Nanobody variants against a DUF393 protein

The target is a DUF393 domain-containing protein from a Flavobacteriaceae bacterium.

Target sequence: MNKVYYDDKCVVCHSGITYLKKKHPKSNIEFFEISRLDDPIPYSKAIIGEFETNKFKGFDTIIILLRKLGYKKLSVIIGIPVLKQFFSILYYIFAQLIRPLLPKREV

Starting nanobody, numbered sequentially along its chain: DVQLQASGGGSVQAGGSLRLSCVASQNISSFEYIGWYRQVPGSQRERVALIYDGSNLYAGSVEGRFTISRDNAKNSIYLQMNNLKPEDSAVYYCRAYKDGYYWGQGTQVTVSS

This is the structural model for those sequences.
Amino acid sequence: MNKVYYDDKCVVCHSGITYLKKKHPKSNIEFFEISRLDDPIPYSKAIIGEFETNKFKGFDTIIILLRKLGYKKLSVIIGIPVLKQFFSILYYIFAQLIRPLLPKREV
Amino acid sequence: DVQLQASGGGSVQAGGSLRLSCVASQNISSFEYIGWYRQVPGSQRERVALIYDGSNLYAGSVEGRFTISRDNAKNSIYLQMNNLKPEDSAVYYCRAYKDGYYWGQGTQVTVSS
């Protein structure tokens, strides 16, 4: 069972997920808009992934999502420890500092 | 420590209207979210309406009929419930999140056919 929870009020996040859904319509990944959840708070700080029995957040979720969608070479490269740390910091800056300042989608 | 006091419940015939109020003990502009949940006996509490991240969010079953609003000066939120249906009968709870979750006491809404 593969689930991804994302901030659908964020234009960047929504556009990114929409693109991946369009390119991979037969994936067995279920995507959840957090604005539609009973309680968005546990999912509000970063993208959350539940893959099989394991839970991931932030850039770790992005790596695993891309691997499951077939971007095997990309997922390996961005998973190299130095690169993973670098991109995790960039994602953190986006998710915590930039995303709250962006205009919000109406949902 | 946040205290929430809900009021405004009652009995009404289908098609009628009610307005729920919830008063908070702290400044509601600092809350990450605040809103309304409801519970039918034997079921889990479900979201009805929520003020979250600059938006008013609604359950699909109440969209277009219920309106959430707030008055920061009175530390209060409101739920205007129009065109009520028997399936809207439930105990309605005010809920908030700041640095933890807080629930108000319930107020009963009963809609008769």
């Amino acid at each position: 069972m593969n689930k991804v929870y994302y901030d659908d009020k964020c234009v960047v996040c929504h556009s990114g997920i929409t693109y991946l859904k369009k390119k991979h319509p037969k994936s067995n990944i279920e995507f959840f808009e957090i604005s539609r959840l009973d309680d968005p708070i546990p999912y509000s700080k970063a993208i959350i992934g539940e893959f099989e029995t394991n839970k991931f957040k932030g850039f770790d979720t992005i790596i695993i999502l891309l691997r499951k969608l077939g971007y095997k070479k990309l997922s390996v490269i961005i998973g190299i420890p130095v690169l993973k740390q670098f991109f995790s910091i960039l994602y953190y800056i986006f998710a915590q500092l930039i995303r709250p300042l962006l205009p919000k989608r109406e949902v | 420590d946040v205290q929430l006091q809900a009021s405004g419940g009652g009995s009404v015939q289908a098609g009628g209207s009610l307005r729920l109020s919830c008063v908070a003990s702290q400044n509601i502009s600092s809350f990450e979210y605040i809103g309304w949940y409801r519970q039918v006996p034997g079921s889990q509490r479900e979201r009805v309406a929520l003020i979250y991240d600059g938006s008013n969010l609604y359950a699909g079953s109440v969209e277009g009929r219920f309106t959430i609003s707030r008055d920061n000066a009175k530390n209060s939120i409101y739920l205007q419930m129009n065109n009520l249906k028997p399936e809207d009968s439930a105990v309605y709870y005010c809920r908030a999140y700041k640095d933890g979750y807080y629930w108000g006491q319930g107020t009963q809404v009963t809609v008769s056919s």

All structures and effects on binding here are computed rather than measured, and reflect how a structure prediction model judges the interface.

What happens on swapping the binder's aspartate 53 to glutamate? The variant scores level with the starting design, which remains the template, the best design so far. Either acid at this CDR2 position forms a salt bridge with target Lys104 and sits near the like charge of target Asp7, so the extra length seems to change little.

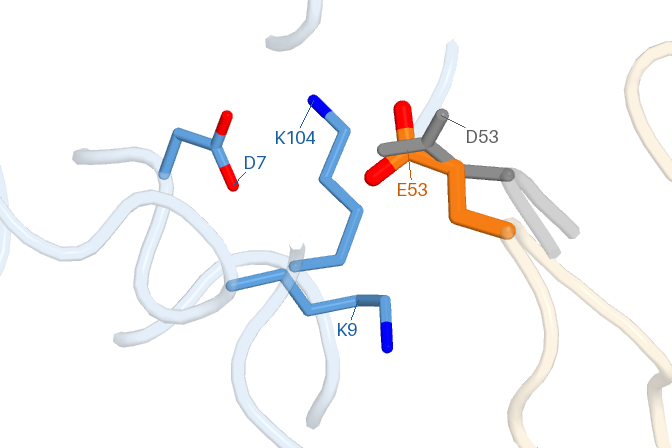
Aspartate 53 to glutamate, with the old side chain gray, the new one orange, and target Asp7, Lys9 and Lys104 blue. Throughout, dashed lines are the polar contacts of just the one model drawn; the description keeps to bonds found in a majority of the models.

What about its neighbor, tyrosine 52 to asparagine? This swap is predicted to weaken binding greatly. The tyrosine rests against target Pro40, whereas the variant cannot be placed reliably on the target. A small polar amide is probably a poor substitute for a broad ring against proline.

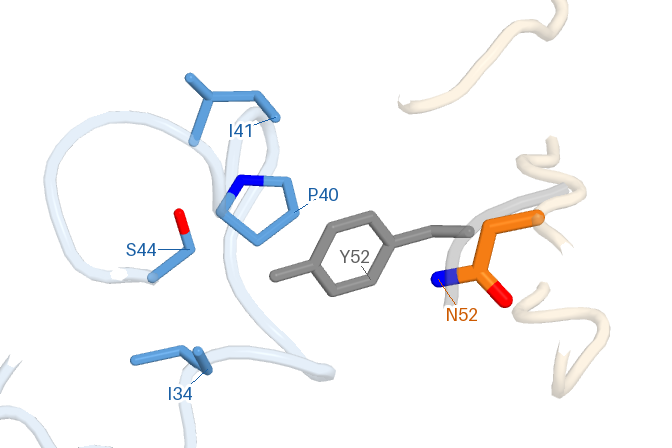
Tyrosine 52 to asparagine, overlaid on the template's pose, with target Ile34, Pro40, Ile41 and Ser44.

How does the binder fare with tyrosine 33 to leucine, leucine 57 to glycine and tyrosine 101 to tryptophan? It scores below the template. Both tyrosines, in CDR1 and CDR3 respectively, lie against target Asp39 and Ile41, while the CDR2 leucine meets target Ser35. The new contacts are uncertain, and no single swap can be blamed.

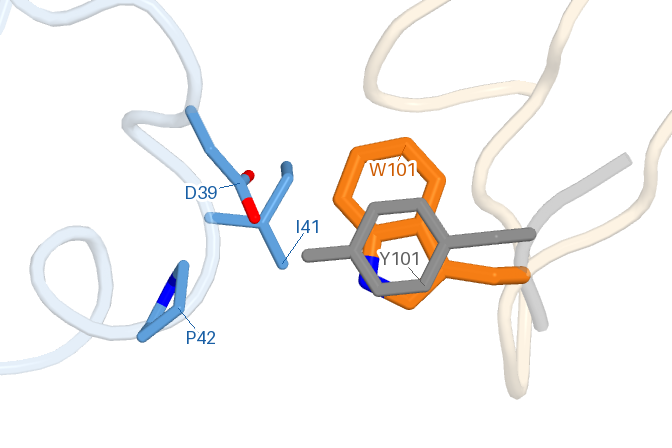
Tyrosine 101 to tryptophan beside target Asp39, Ile41 and Pro42.

What if CDR2 takes aspartate 53 to lysine, glycine 54 to lysine and leucine 57 to aspartate? The modelled interaction gets much weaker, with no dependable binding position. Two positive charges arrive near target Lys9 and Lys104, and the acid that paired with the latter is gone. Repulsion is plausible, though losing the leucine may also matter.

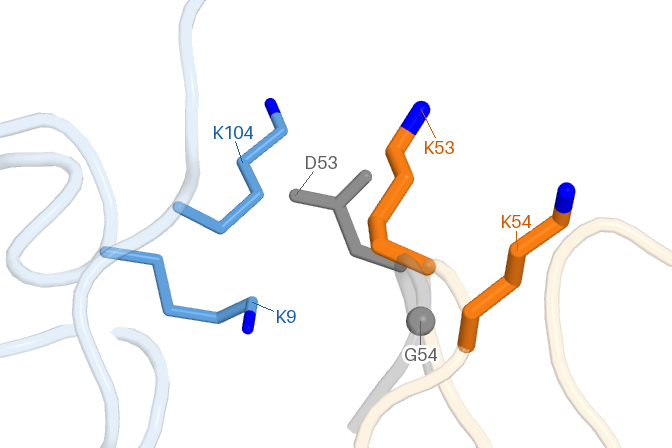
Aspartate 53 and glycine 54 each to lysine, overlaid on the template's pose, with target Lys9 and Lys104.

What does tyrosine 101 to threonine do by itself? It is expected to reduce affinity sharply. Binder Tyr101 hydrogen-bonds to target Asp39 and covers both it and Ile41. The variant's placement is unclear, but threonine, despite its hydroxyl, is probably too short to do both jobs.

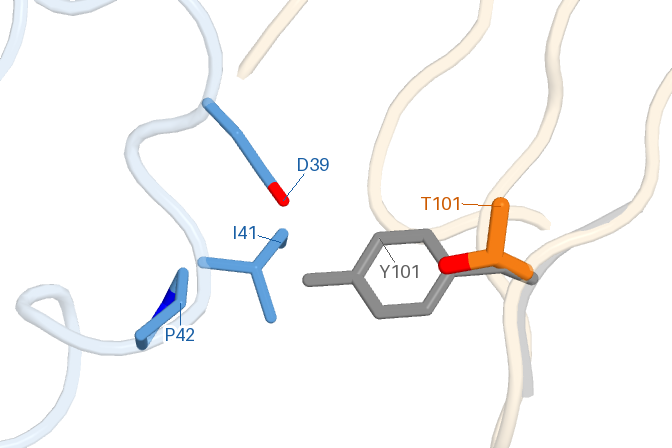
Tyrosine 101 to threonine, overlaid on the template's pose, with target Asp39, Ile41 and Pro42.

How does tyrosine 52 to valine compare? It scores far below the template, and no convincing complex emerges. Valine is nonpolar but short and branched, which suggests that hydrophobicity alone cannot replace the ring's reach to target Pro40.

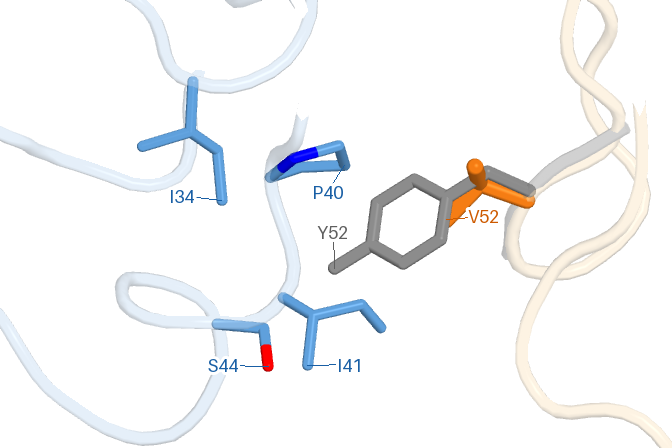
Tyrosine 52 to valine, overlaid on the template's pose, with target Ile34, Pro40, Ile41 and Ser44.

What comes of combining glutamate 32 to glutamine, leucine 50 to isoleucine and aspartate 53 to glutamate? The combination is predicted to strengthen binding and becomes the template. In CDR1, binder Gln32 still touches target Ile41 but gives up the salt bridge to Lys45. In CDR2, position 50 loses steady contact with target Pro40, while binder Tyr52 and Leu57 gain contacts with target Lys9 and Val107, respectively. The swap at 53 makes no clear difference alone, and the other two are not separated, so the credit belongs to the set.

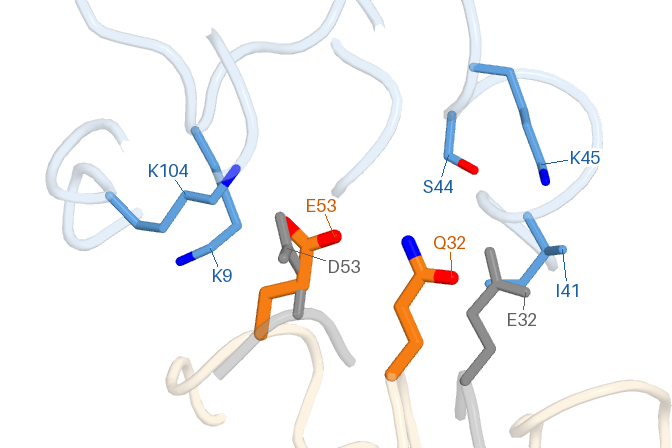
Aspartate 53 to glutamate and glutamate 32 to glutamine, with target Lys9, Ile41, Lys45 and Lys104.

What follows from glutamine 32 to valine, tyrosine 52 to histidine and tyrosine 97 to valine? The modelled interaction gets far weaker and its geometry becomes uncertain. Binder Gln32 and the CDR3 residue Tyr97 both touch target Ile41 in the template, and binder Tyr52 meets target Lys9, Ser35 and Pro40. Smaller side chains may leave this patch poorly covered.

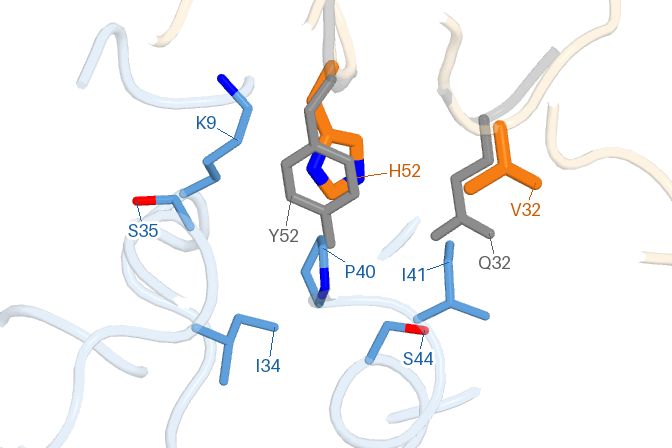
Tyrosine 52 to histidine and glutamine 32 to valine, overlaid on the template's pose, with target Lys9, Ser35, Pro40 and Ile41.

What about glutamine 32 to glutamate, tyrosine 33 to serine and glutamate 53 to aspartate? This variant scores far below the template and has no trustworthy placement. Two swaps restore starting residues, while the third removes a ring lying against target Pro40 and Ile41. Serine may be too small there, although its effect is not isolated.

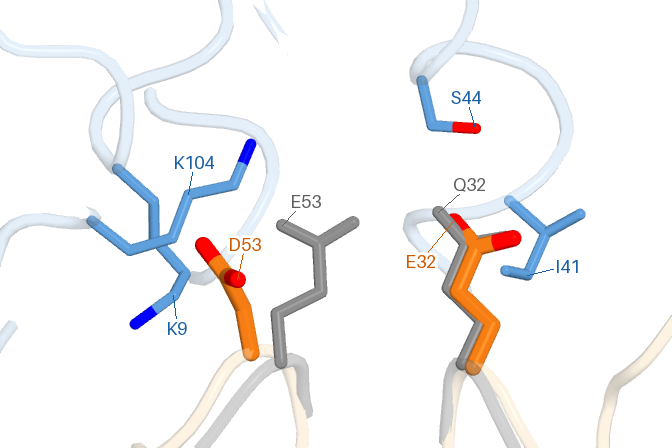
Glutamate 53 to aspartate and glutamine 32 to glutamate, overlaid on the template's pose, with target Lys9, Ile41, Ser44 and Lys104.

How do tyrosine 33 to valine, glutamate 53 to tyrosine and serine 55 to tyrosine fare together? They are expected to reduce affinity greatly. They remove the ring beside target Ile41, the acid paired with target Lys104 and the serine hydrogen-bonded to target Lys9. Any of these losses could matter, and the new contacts remain unresolved.

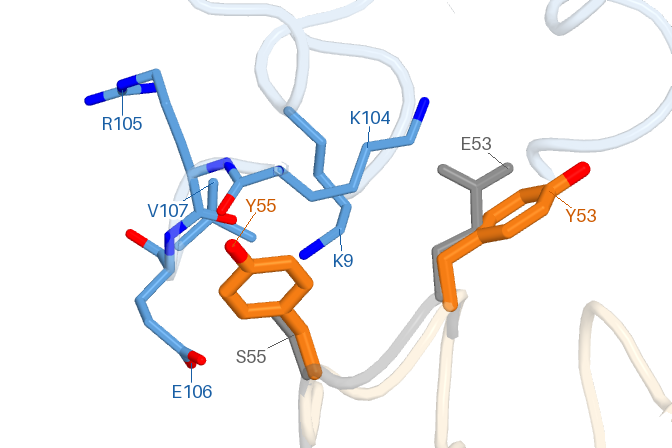
Serine 55 and glutamate 53 each to tyrosine, overlaid on the template's pose, with target Lys9, Lys104, Arg105 and Val107.

What is the effect of leucine 57 to arginine? It is predicted to weaken binding severely, leaving the binder's position in doubt. The leucine nestles against target Ser35 and Val107, a spot that may suit a compact nonpolar side chain better than a long, charged one.

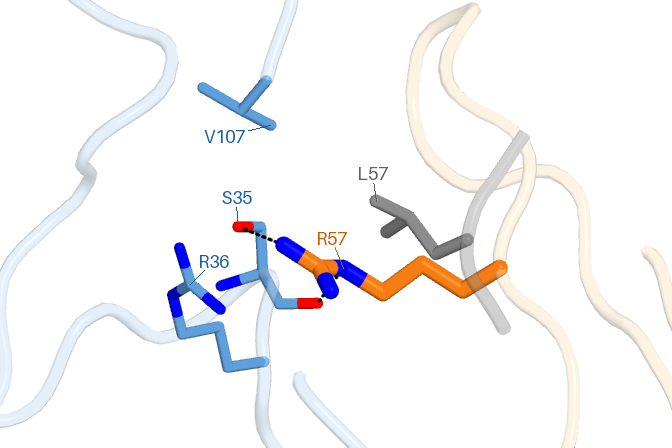
Leucine 57 to arginine beside target Ser35, Arg36 and Val107.

And glycine 54 to arginine, serine 55 to arginine and leucine 57 to phenylalanine? The variant scores far below the template, without a reliable fit to inspect. In the template, binder Gly54 only grazes target Glu106, and binder Ser55 bonds to target Lys9. Positive charge near that lysine could be responsible, as could the added bulk at any of the three positions.

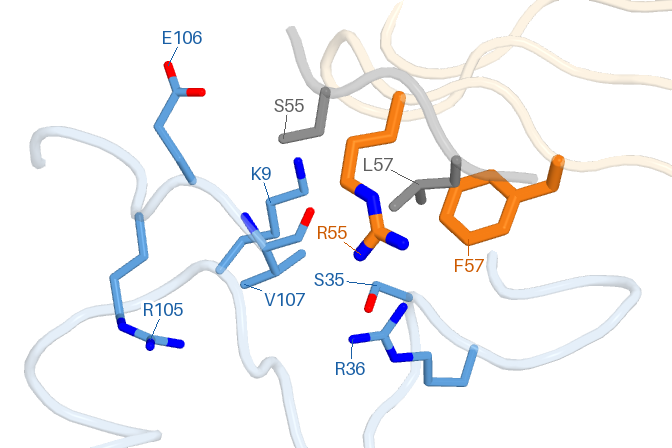
Serine 55 to arginine and leucine 57 to phenylalanine, with target Lys9, Ser35, Glu106 and Val107.

What does tyrosine 52 to phenylalanine do? It is expected to enhance affinity, and this variant becomes the template. The ring keeps target Pro40 and trades Lys9 and Ser35 for Ile34, Ile41 and Ser44. Binder Ile50 now reaches target Pro40, binder Glu53 moves its salt bridge from target Lys104 to Lys9, and binder Ser55 loses its hydrogen bond. Without the hydroxyl, the ring seems to settle better into a largely nonpolar patch that asparagine and valine may be too small to fill.

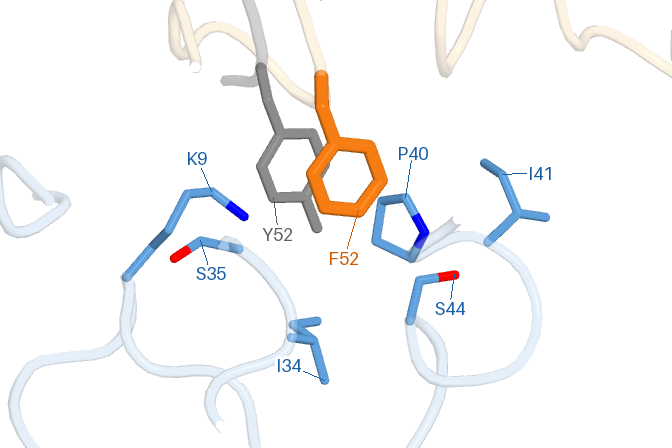
Tyrosine 52 to phenylalanine among target Lys9, Ile34, Ser35, Pro40, Ile41 and Ser44.

How does glutamate 53 to aspartate fare in this setting? The modelled interaction gets weaker. The shorter acid pairs with target Lys104 instead of Lys9 and lies near the negative target Asp7, although hydrogen bonds to target Lys9 return. Since the two acids score alike in the starting design, glutamate's advantage apparently depends on the surrounding residues.

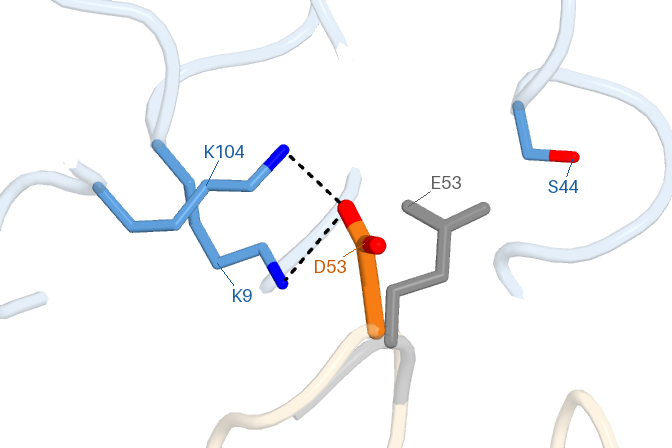
Glutamate 53 to aspartate beside target Lys9, Ser44 and Lys104.

What happens with leucine 57 to tyrosine? The variant scores far below the template. Tyrosine keeps the contact with target Ser35 and adds Lys9 and Val107. Target Lys9 also gains a backbone hydrogen bond with binder Phe52 and loses touch with binder Ser55. These contacts do not readily explain so large a drop.

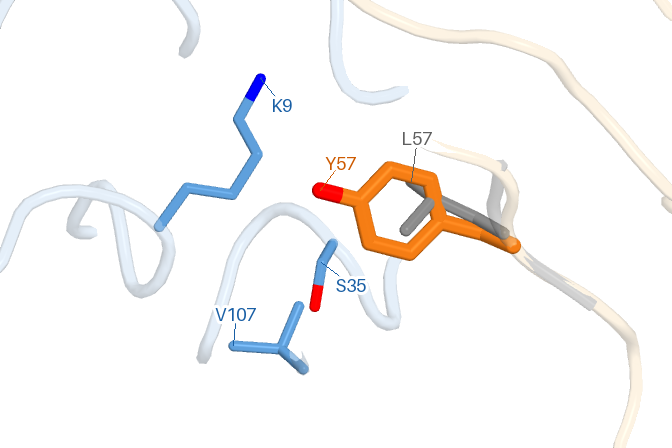
Leucine 57 to tyrosine beside target Lys9, Ser35 and Val107.

What about tyrosine 33 to methionine? This swap is predicted to strengthen binding greatly and is carried into the template. The tyrosine touches target Pro40 and Ile41, and methionine keeps only the isoleucine, so the contacts alone do not account for the gain. A long, flexible nonpolar chain may mold to that surface better than a rigid ring. Leucine, serine and valine appear here only alongside other swaps, so they offer no clean comparison.

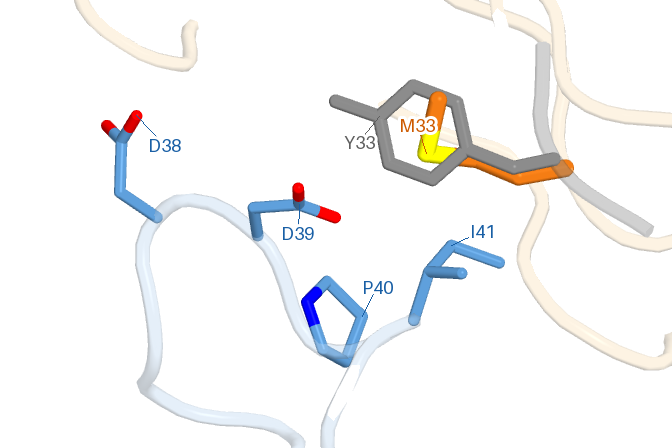
Tyrosine 33 to methionine beside target Asp38, Asp39, Pro40 and Ile41.

What results from glutamine 32 to leucine, phenylalanine 52 to leucine and tyrosine 97 to tryptophan? The set is expected to reduce affinity substantially. Binder positions 32 and 97 still touch target Ile41, but the hydrogen bond the template's glutamine now makes to target Ser44 disappears. Binder Leu52 reaches only target Pro40, where phenylalanine also meets Lys9, Ile34, Ile41 and Ser44. Both losses may contribute.

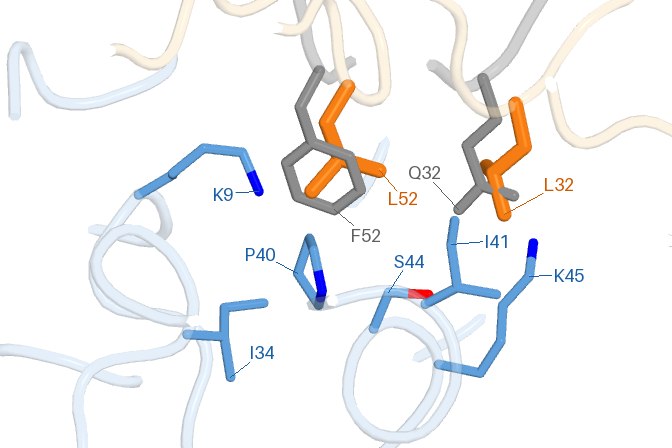
Phenylalanine 52 and glutamine 32 each to leucine, with target Lys9, Ile34, Pro40, Ile41 and Ser44.

How does isoleucine 50 to proline compare? It scores below the template. Isoleucine leans on target Pro40, whereas the new proline makes no lasting contact with the target. Proline also restricts the backbone and removes a hydrogen-bond donor, which may disturb the start of CDR2.

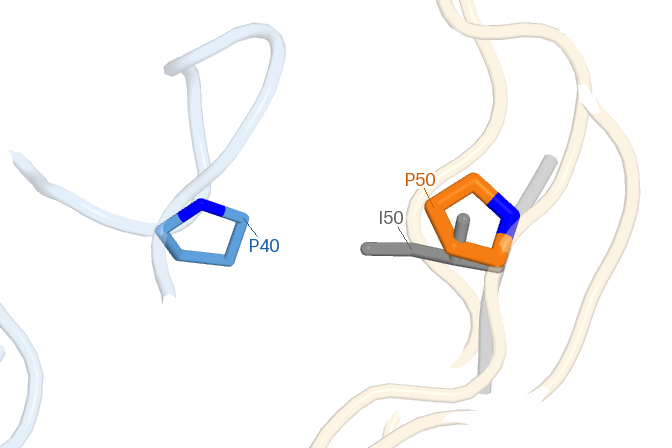
Isoleucine 50 to proline beside target Pro40.

The best design overall is the template that gained methionine 33. It differs from the start at Gln32, Met33, Ile50, Phe52 and Glu53, scores far above it, and has a confidently predicted interface.

Final sequence: DVQLQASGGGSVQAGGSLRLSCVASQNISSFQMIGWYRQVPGSQRERVAIIFEGSNLYAGSVEGRFTISRDNAKNSIYLQMNNLKPEDSAVYYCRAYKDGYYWGQGTQVTVSS

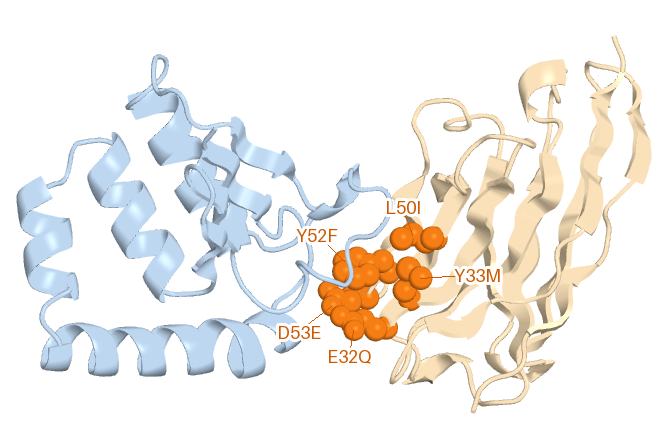
The final complex, with the target pale blue, the binder pale orange and the side chains that differ from the start as orange spheres.

The predictions favor a binder that covers the target's nonpolar patch of Ile34, Pro40 and Ile41. On the binder, the clearest preferences are phenylalanine's plain aromatic ring at 52 and methionine's flexible chain at 33. Binder Ile50, Tyr97 and Gln32 complete the cover, with the glutamine also hydrogen-bonding to target Ser44.

Around that patch, the predictions favor tyrosine at binder position 101 to bond with target Asp39, glutamate at 53 to pair with target Lys9, and leucine at 57 against target Ser35. Binder Arg95 forms a salt bridge with target Asp39, and framework residues Tyr37 and Arg47 between them hydrogen-bond to the target backbone at Ser35, Leu37 and Asp38, though no variant tests these three binder residues.

The predictions argue against small side chains at binder positions 52 and 101, proline at 50, and arginine or tyrosine at 57. Less certainly, because the evidence comes from combined swaps, they also disfavor positive charge or extra bulk at 53 to 55, where the binder faces target Lys9 and Lys104.